# Changing a nanobody against a DUF4429 protein

The target is a DUF4429 domain-containing protein from unclassified Thermoplasmata.

Target sequence: MPDIIMEINAKKADIILYDNKIKINRRKRGGILGGIPQERVLMLKDISNVNFTPVLRFRTVYGFIQFVIKGAENRQYSGDPREYREVDSDENVVTFGYKEMPVFEGLRDAV

Starting nanobody, numbered sequentially along the chain: EVQLVESGGGVVQPGGSLRLSCVASRIDISDANAAWYRQTPGNQRDWLATILYGGHRFYADSVKGRFTVSRDNAKNTVYLQMNSLRPEDTALYYCRDLNRTYWGQGTLVTVSS

In silico complex, binder last:
């Protein structure tokens, strides 16, 4: 029985970090997520690192955390605003707003 | 041997307050991520609160607004301040260094009228 390390209730998703895995439960808002699962479970042993893009005050409207999976093809993002749909629809990525950024910094540091 | 020792439990009336302490030995709690849990007989341990080395704090919905986790680095201690206690808060309370799977003996909190 894995123990919970932290729980994050964010605008886009609820995230639970356990001592061996991350569980991402995405909120549905009026539609289908284009094949992306509502629940994503990532074993920590399968994550090589996280990529973290902050919200830059007065310059960008979202940031994101990407869980990079060992041995898988991981999408590369430049931070271009046109990438939002691709970033927001990636099952290994969670986007967040400025107010949520400290919480996601905590998640990055705990993984 | 590394130990986290919980204390501060006791009997309190509903609506009362208690502060639990978690004193660390052989590790520097200022560099650790620490968390509080509780357990009742026959049930799984419930996560309550986490404090990260950078000071970020996280709470379970069931205790948000009533419980506060904090750290005093000079005393190598993590605290759990529990306010507005309810009978359902009665449990054995544990603290944990999140880099370890060790569980101490805990401290008993009883909330009864």
């Amino acid at each position: 029985m894995p123990d919970i390390i932290m729980e994050i209730n964010a605008k886009k998703a609820d995230i639970i970090l356990y001592d061996n895995k991350i569980k991402i439960n995405r909120r549905k808002r009026g539609g289908i997520l284009g094949g992306i699962p509502q629940e994503r479970v990532l074993m920590l042993k399968d994550i090589s690192n996280v990529n973290f893009t902050p919200v830059l005050r007065f310059r960008t409207v979202y940031g994101f955390i990407q869980f990079v999976i060992k041995g898988a093809e991981n999408r590369q993002y430049s931070g271009d605003p046109r990438e939002y749909r691709e970033v927001d629809s990636d099952e290994n990525v969670v986007t967040f707003g400025y107010k949520e950024m400290p919480v996601f910094e905590g998640l990055r540091d705990a993984v | 041997e590394v130990q986290l020792v919980e204390s501060g439990g006791g009997v309190v009336q509903p609506g009362g307050s208690l502060r639990l302490s978690c004193v660390a030995s052989r590790i520097d709690i200022s560099d650790a991520n620490a968390a509080w849990y509780r357990q009742t007989p026959g049930n799984q341990r419930d996560w309550l609160a986490t404090i990260l080395y950078g000071g970020h704090r996280f709470y379970a919905d069931s205790v948000k607004g009533r419980f506060t986790v904090s750290r005093d680095n000079a005393k190598n201690t993590v605290y759990l301040q529990m306010n507005s206690l309810r009978p359902e808060d009665t449990a054995l309370y544990y603290c944990r260094d999140l880099n370890r799977t060790y569980w101490g003996q805990g401290t008993l909190v009883t909330v009864s009228s």

Every structure and outcome here is a computer prediction, with no lab measurement behind it.

## Trial 1: Thr50 to Ala

Problem: Is changing the binder's Thr50 to Ala a gain or a loss for binding?

Solution: A predicted loss. Thr50, in CDR2, hydrogen-bonds to the backbone of target Ile5, in a strand. Alanine has no hydroxyl for that bond, which may be why the variant cannot be placed reliably. The starting design remains the parent.

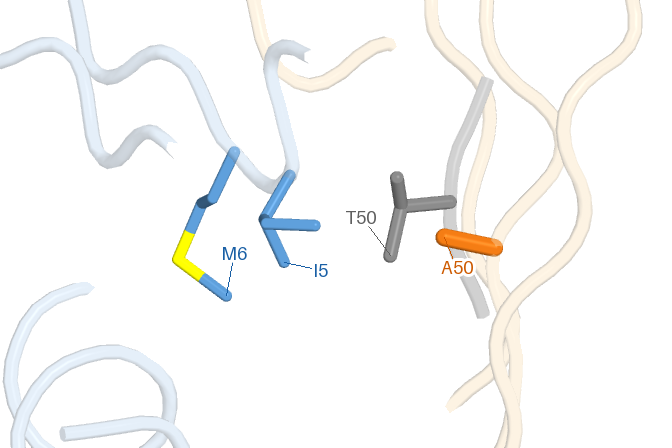
Thr50 to Ala beside target Ile5 and Met6, with the old side chain gray, the new one orange and target residues blue. Each close-up shows one of several predicted models, with close polar atoms joined by dashes; the text goes by what most predictions agree on, which may be fewer bonds.

## Trial 2: Phe58 to Asp, Leu98 to Lys

Problem: If we change Phe58 to Asp and Leu98 to Lys, should the binder improve?

Solution: No, expect a decline. Phe58 in CDR2 rests against target Met6, Ile8, Val103 and Gly106, while Leu98 in CDR3 touches target Ile5. Charged groups probably suit these greasy surfaces poorly, though either change could be responsible. No dependable pose emerges, and the parent stays.

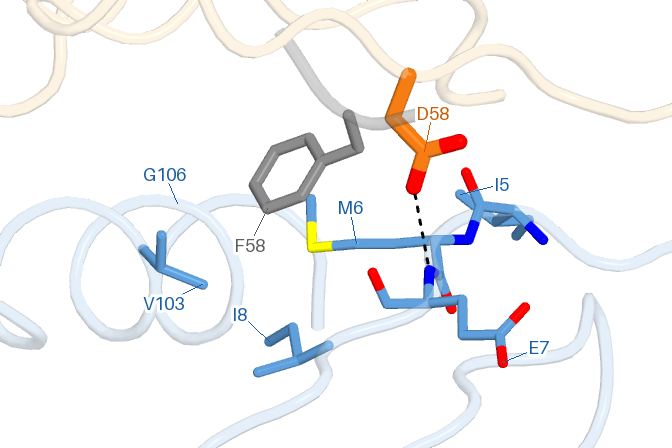
Phe58 to Asp, with target residues including Met6, Ile8 and Val103.

## Trial 3: His56 to Val, Leu98 to Val

Problem: Does binding rise after His56 to Val and Leu98 to Val?

Solution: No, it is predicted to fall. His56 in CDR2 hydrogen-bonds to the backbone of target Pro102 and lies along that helix, touching Glu105 and Gly106 too. Valine cannot make that bond. The shorter side chain at 98 might also alter the contact with target Ile5, but the pose is too uncertain to say. We keep the parent.

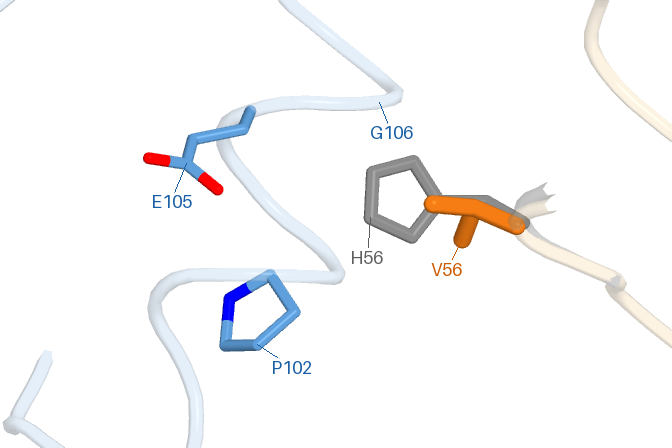
His56 to Val near target Pro102, Glu105 and Gly106.

## Trial 4: Tyr53 to Ser, Phe58 to Trp

Problem: Do Tyr53 to Ser and Phe58 to Trp leave binding intact?

Solution: No, they impair predicted binding. Tyr53 in CDR2 has no lasting contact with the target, whereas Phe58 fits between the target's strand and helix. Tryptophan's double ring may be too bulky there, although the changes are not separated and the variant has no trustworthy placement. Neither is kept.

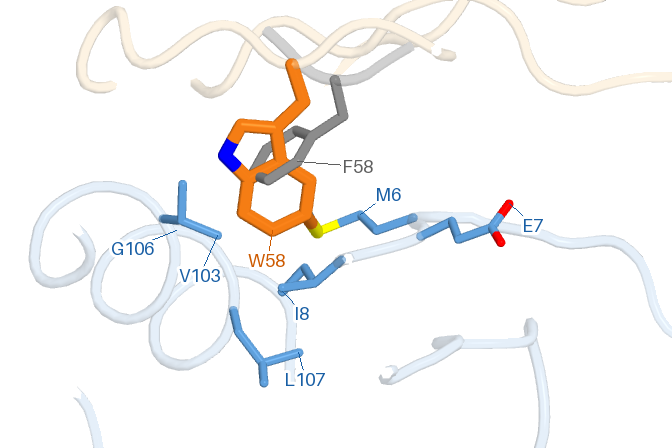
Phe58 to Trp, with target residues including Met6, Ile8 and Gly106.

## Trial 5: Arg96 to Pro, Leu98 to Ile

Problem: Are Arg96 to Pro and Leu98 to Ile likely to make the binder stickier?

Solution: No, it is expected to be less sticky. Arg96 in CDR3 forms salt bridges with target Asp3 and Asp19, both in loops. Proline removes the charge and constrains the backbone, while isoleucine reshapes the side chain facing target Ile5. Either could explain the unsettled pose, and the parent stands.

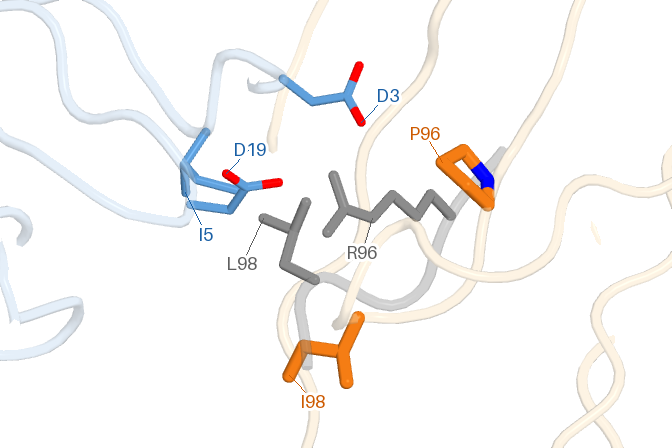
Arg96 to Pro and Leu98 to Ile, laid onto the parent's pose near target Asp3, Ile5 and Asp19.

## Trial 6: Asn33 to His, Phe58 to Tyr

Problem: Can I order Asn33 to His with Phe58 to Tyr without worrying about losing binding?

Solution: Yes, predicted binding improves greatly. Tyr58 keeps the ring's contacts with target Met6, Ile8 and Gly106 and adds a hydrogen bond to the backbone of Val103. In CDR1, Asn33 has no persistent contact, while His33 just grazes target Asp109 and Ala110.

The new hydroxyl is an attractive explanation, since it adds a polar anchor without giving up the ring, but the credit belongs to the pair. This variant becomes the parent.

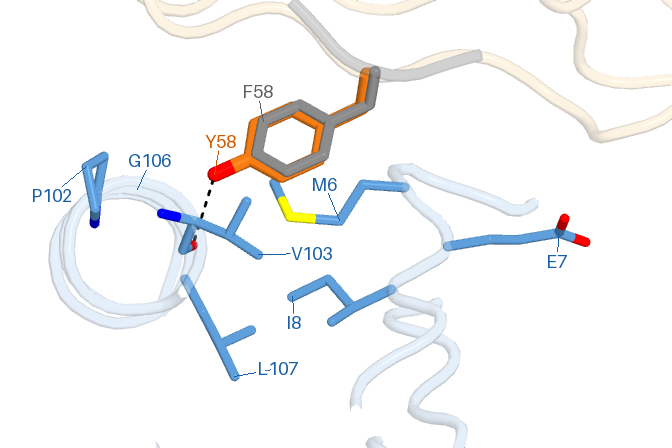
Phe58 to Tyr, with target residues including Met6, Ile8, Val103 and Gly106.

## Trial 7: His56 to Val

Problem: Is His56 to Val, on its own, a gain or a loss?

Solution: A large predicted loss. The parent's His56 touches target Pro102 and Gly106 and hydrogen-bonds to the Pro102 backbone. With valine, no convincing complex forms in the prediction. This isolates position 56 and suggests that its polar ring helps seat CDR2 on the helix. His56 stays.

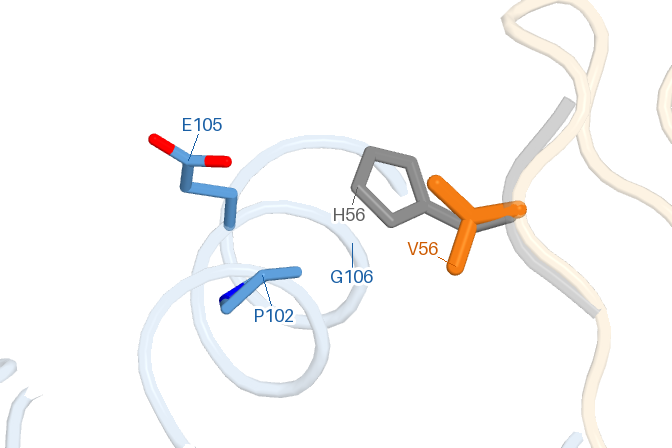
His56 to Val, laid onto the parent's pose beside target Pro102, Glu105 and Gly106.

## Trial 8: His56 to Ile, Tyr58 to Phe

Problem: Should we expect improvement from His56 to Ile and Tyr58 to Phe?

Solution: No, expect a steep decline. Both replacements are hydrophobic, and neither side chain can make its predecessor's hydrogen bond to the target backbone, at Pro102 and Val103 respectively. That plausibly leaves the helix without polar anchors, though the pose is unreliable. The parent is unchanged.

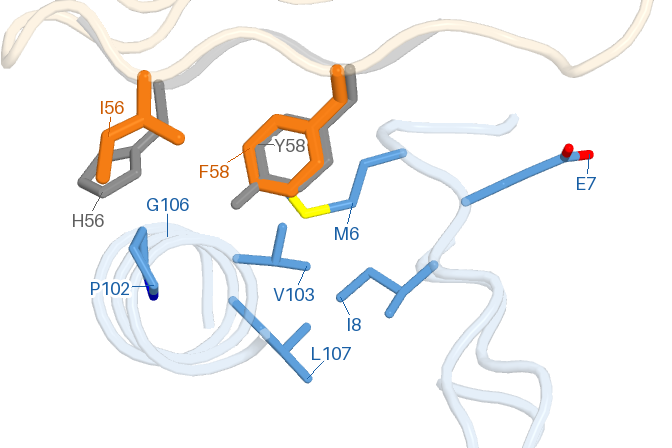
His56 to Ile and Tyr58 to Phe, with target residues including Pro102, Val103 and Gly106.

## Trial 9: Tyr58 to Leu, Arg96 to Asn

Problem: Does binding rise after Tyr58 to Leu and Arg96 to Asn?

Solution: No, computed binding falls sharply. Leucine lacks the ring that covers target Met6 and Ile8 and the hydroxyl that reaches Val103. Neutral asparagine cannot replace Arg96's salt bridge to target Asp3. The variant finds no secure position, and the blame cannot be divided. Both changes are dropped.

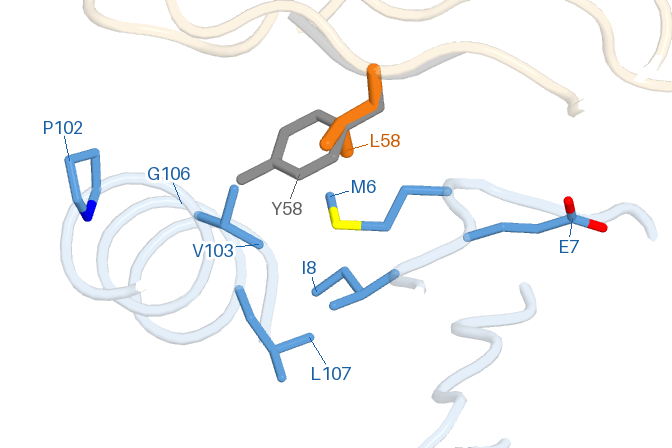
Tyr58 to Leu, laid onto the parent's pose near target Met6, Ile8 and Val103.

## Trial 10: Leu52 to Ile

Problem: Does Leu52 to Ile leave binding intact?

Solution: No, it weakens predicted binding. Leu52 in CDR2 spans target Met6, Gly106 and Ala110. Ile52 retains only Gly106, although the binder's His33 now leans on Ala110. Isoleucine branches closer to the backbone, which probably fits this spot less well despite its identical mass. The parent keeps leucine.

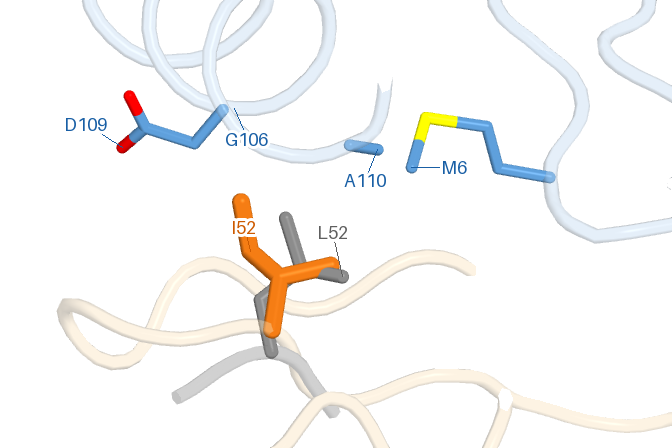
Leu52 to Ile beside target Met6, Gly106, Asp109 and Ala110.

## Trial 11: Tyr53 to Ser

Problem: Is Tyr53 to Ser alone likely to make the binder stickier?

Solution: Yes, it is predicted to be stickier. Neither residue makes lasting contact with the target, so the contacts do not explain the gain. The result does point toward Trp58 as the trouble in trial 4, although that parent was different. Ser53 joins the parent.

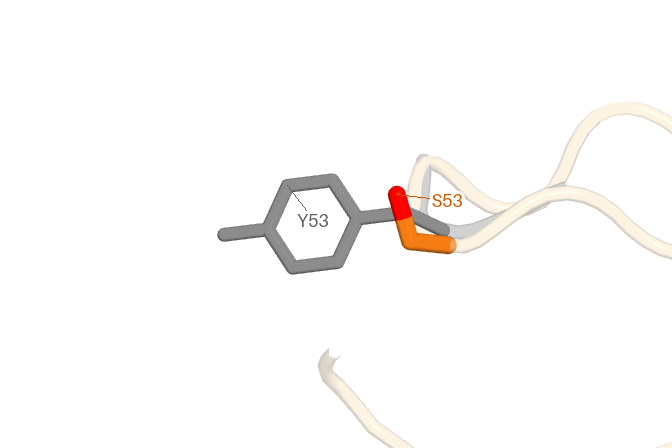
Tyr53 to Ser, with no target residue close enough to draw.

## Trial 12: Ala32 to Val, Leu98 to Val

Problem: Can I order Ala32 to Val with Leu98 to Val without losing binding?

Solution: Yes, binding is expected to improve. Position 32 in CDR1 makes no regular target contact in either form. Val98 still touches target Ile5, and the binder's Thr50 now nestles against it too. A smaller side chain may let that strand settle closer, but neither change is isolated. Both carry forward.

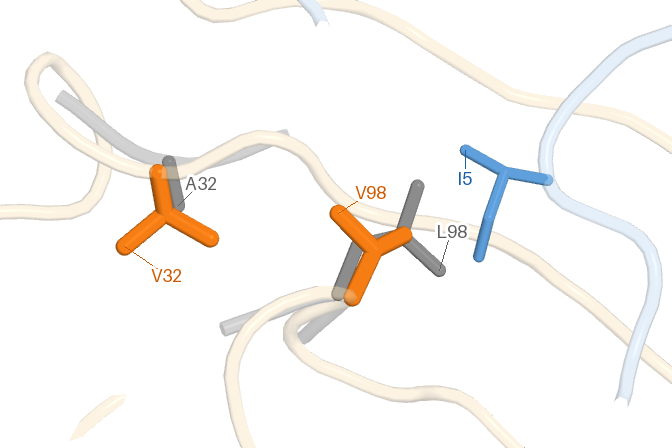
Ala32 to Val and Leu98 to Val, with target Ile5.

## Trial 13: Ile29 to Leu, His56 to Val

Problem: Is Ile29 to Leu with His56 to Val a gain or a loss?

Solution: A predicted loss. Position 29 in CDR1 has no consistent contact before or after. Val56 only brushes target Pro102 and Val103, giving up histidine's backbone hydrogen bond and its contacts with Glu105 and Gly106.

Elsewhere, the binder's Leu52 loses target Ala110 as His33 picks it up, and Tyr58 leans on target Val103. Given trial 7, Val56 is the likelier cause. The parent stays.

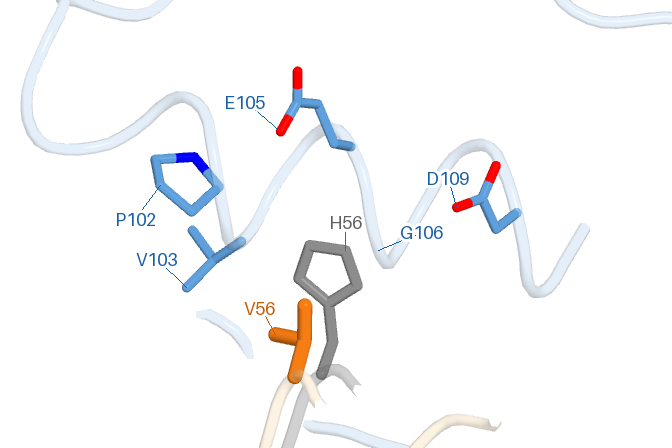
His56 to Val, with target residues including Pro102, Val103 and Gly106.

## Trial 14: Tyr58 to Arg

Problem: If we introduce Tyr58 to Arg, should the binder improve?

Solution: No, expect a large decline. Tyr58 covers target Met6 and Ile8 and hydrogen-bonds to the Val103 backbone. Arginine can donate hydrogen bonds too, but a flexible, charged chain probably suits this hydrophobic patch poorly. No credible pose results, so tyrosine remains.

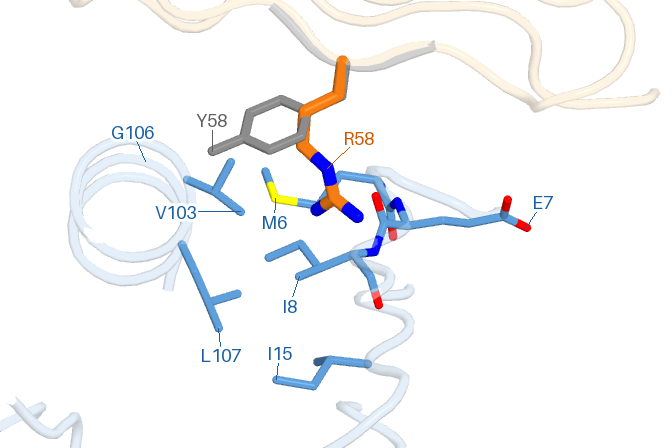
Tyr58 to Arg, laid onto the parent's pose near target Met6, Ile8 and Val103.

## Trial 15: Leu52 to Ile, Tyr58 to His

Problem: Does binding rise after Leu52 to Ile and Tyr58 to His?

Solution: No, it falls in the prediction. Ile52 holds target Met6 and Gly106 but loses Ala110. His58 preserves the hydrogen bond to target Val103 and touches Met6, Val103 and Gly106, yet misses Ile8. The binder's framework Tyr37 also loses contact with target Asp3.

Ile52 lowers predicted binding by itself in trial 10, so histidine's share is unclear. Neither change is kept.

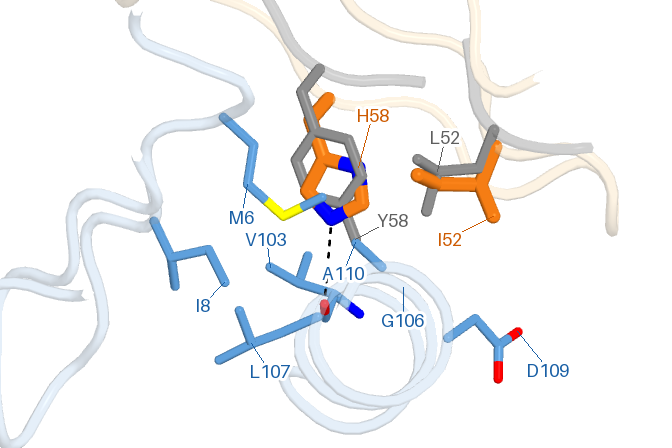
Leu52 to Ile and Tyr58 to His, with target residues including Met6, Ile8, Val103 and Ala110.

## Trial 16: Ala34 to Thr, Thr101 to Asn

Problem: Do Ala34 to Thr and Thr101 to Asn leave binding intact?

Solution: Yes, and they improve predicted binding. Neither position, in CDR1 and CDR3 respectively, holds a contact with the target before or after. The binder's Thr50 stops pressing on target Ile5, Arg96 loses its salt bridge to target Asp3, and Asp61 nears the like-charged target Glu7. These shifts look unfavorable and do not explain the gain. The variant becomes the parent.

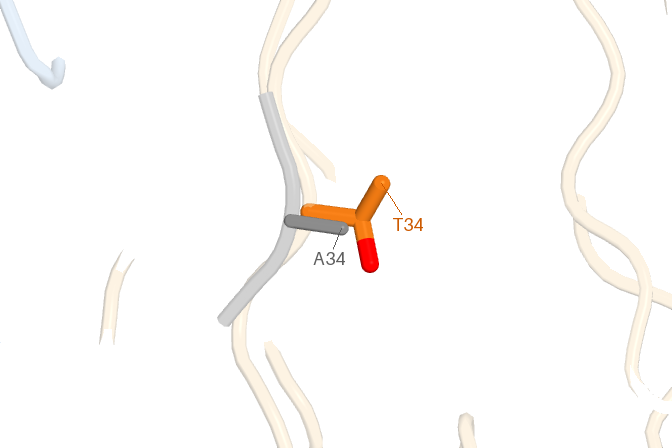
Ala34 to Thr, with no target residue near enough to show.

## Trial 17: Val98 to Phe

Problem: Is Val98 to Phe likely to make the binder stickier?

Solution: No, predicted binding weakens. Phe98 touches target Ile5 just as valine does. The binder even regains Thr50's packing against Ile5 and Arg96's bridge to target Asp3, and Asp61 moves away from target Glu7. The ring may be too bulky, but the contacts do not account for the loss. Val98 stays.

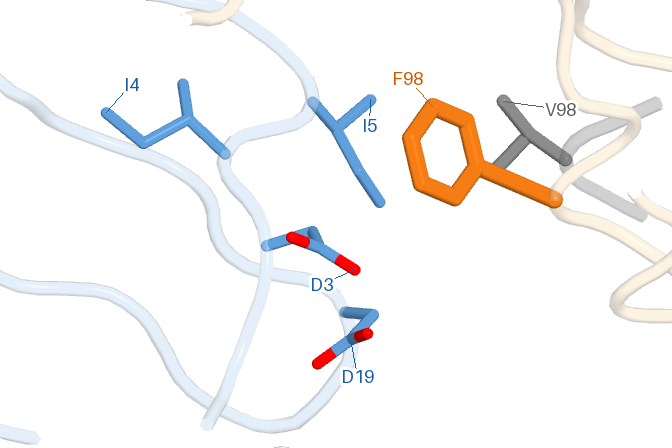
Val98 to Phe near target Asp3, Ile4, Ile5 and Asp19.

## What this target wants

The best design comes from trial 16, with a confidently modelled interface and far better predicted binding than the start. It carries Ala32 to Val, Asn33 to His, Ala34 to Thr, Tyr53 to Ser, Phe58 to Tyr, Leu98 to Val and Thr101 to Asn.

Final sequence: EVQLVESGGGVVQPGGSLRLSCVASRIDISDVHTAWYRQTPGNQRDWLATILSGGHRYYADSVKGRFTVSRDNAKNTVYLQMNSLRPEDTALYYCRDVNRNYWGQGTLVTVSS

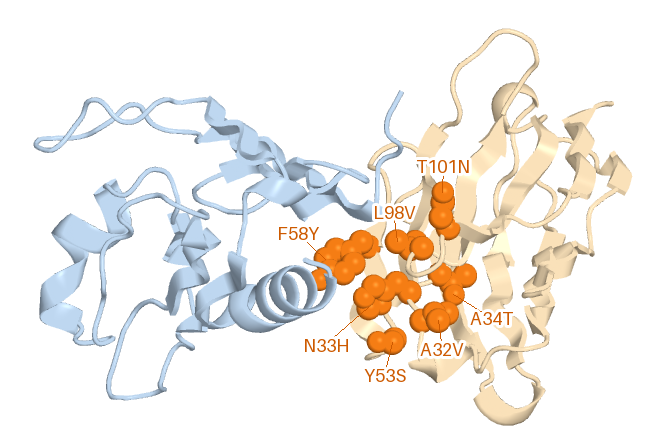
The final complex, with the target pale blue, the binder pale orange and side chains that differ from the start as orange spheres.

The predictions favor a CDR2 that combines hydrophobic fit with hydrogen bonds to the target's backbone. The binder's Thr50 bonds to target Ile5, His56 to Pro102 and Tyr58 to Val103. Tyr58 also covers target Met6 and Ile8, while Leu52 links Met6 to the helix at Gly106 and Ala110.

In CDR3, they favor a modest aliphatic residue at 98 against target Ile5, and Arg96 near target Asp19, though arginine is never replaced alone. The unchanged framework contributes too: Trp47 lies along target Ile4 to Glu7, Tyr37 and Trp103 meet target Asp3, and Arg45 pairs with its charge. Ser53 is favored without an evident contact.

The predictions argue against alanine at 50, isoleucine at 52, aliphatic residues at 56, charge at 58 and phenylalanine at 98.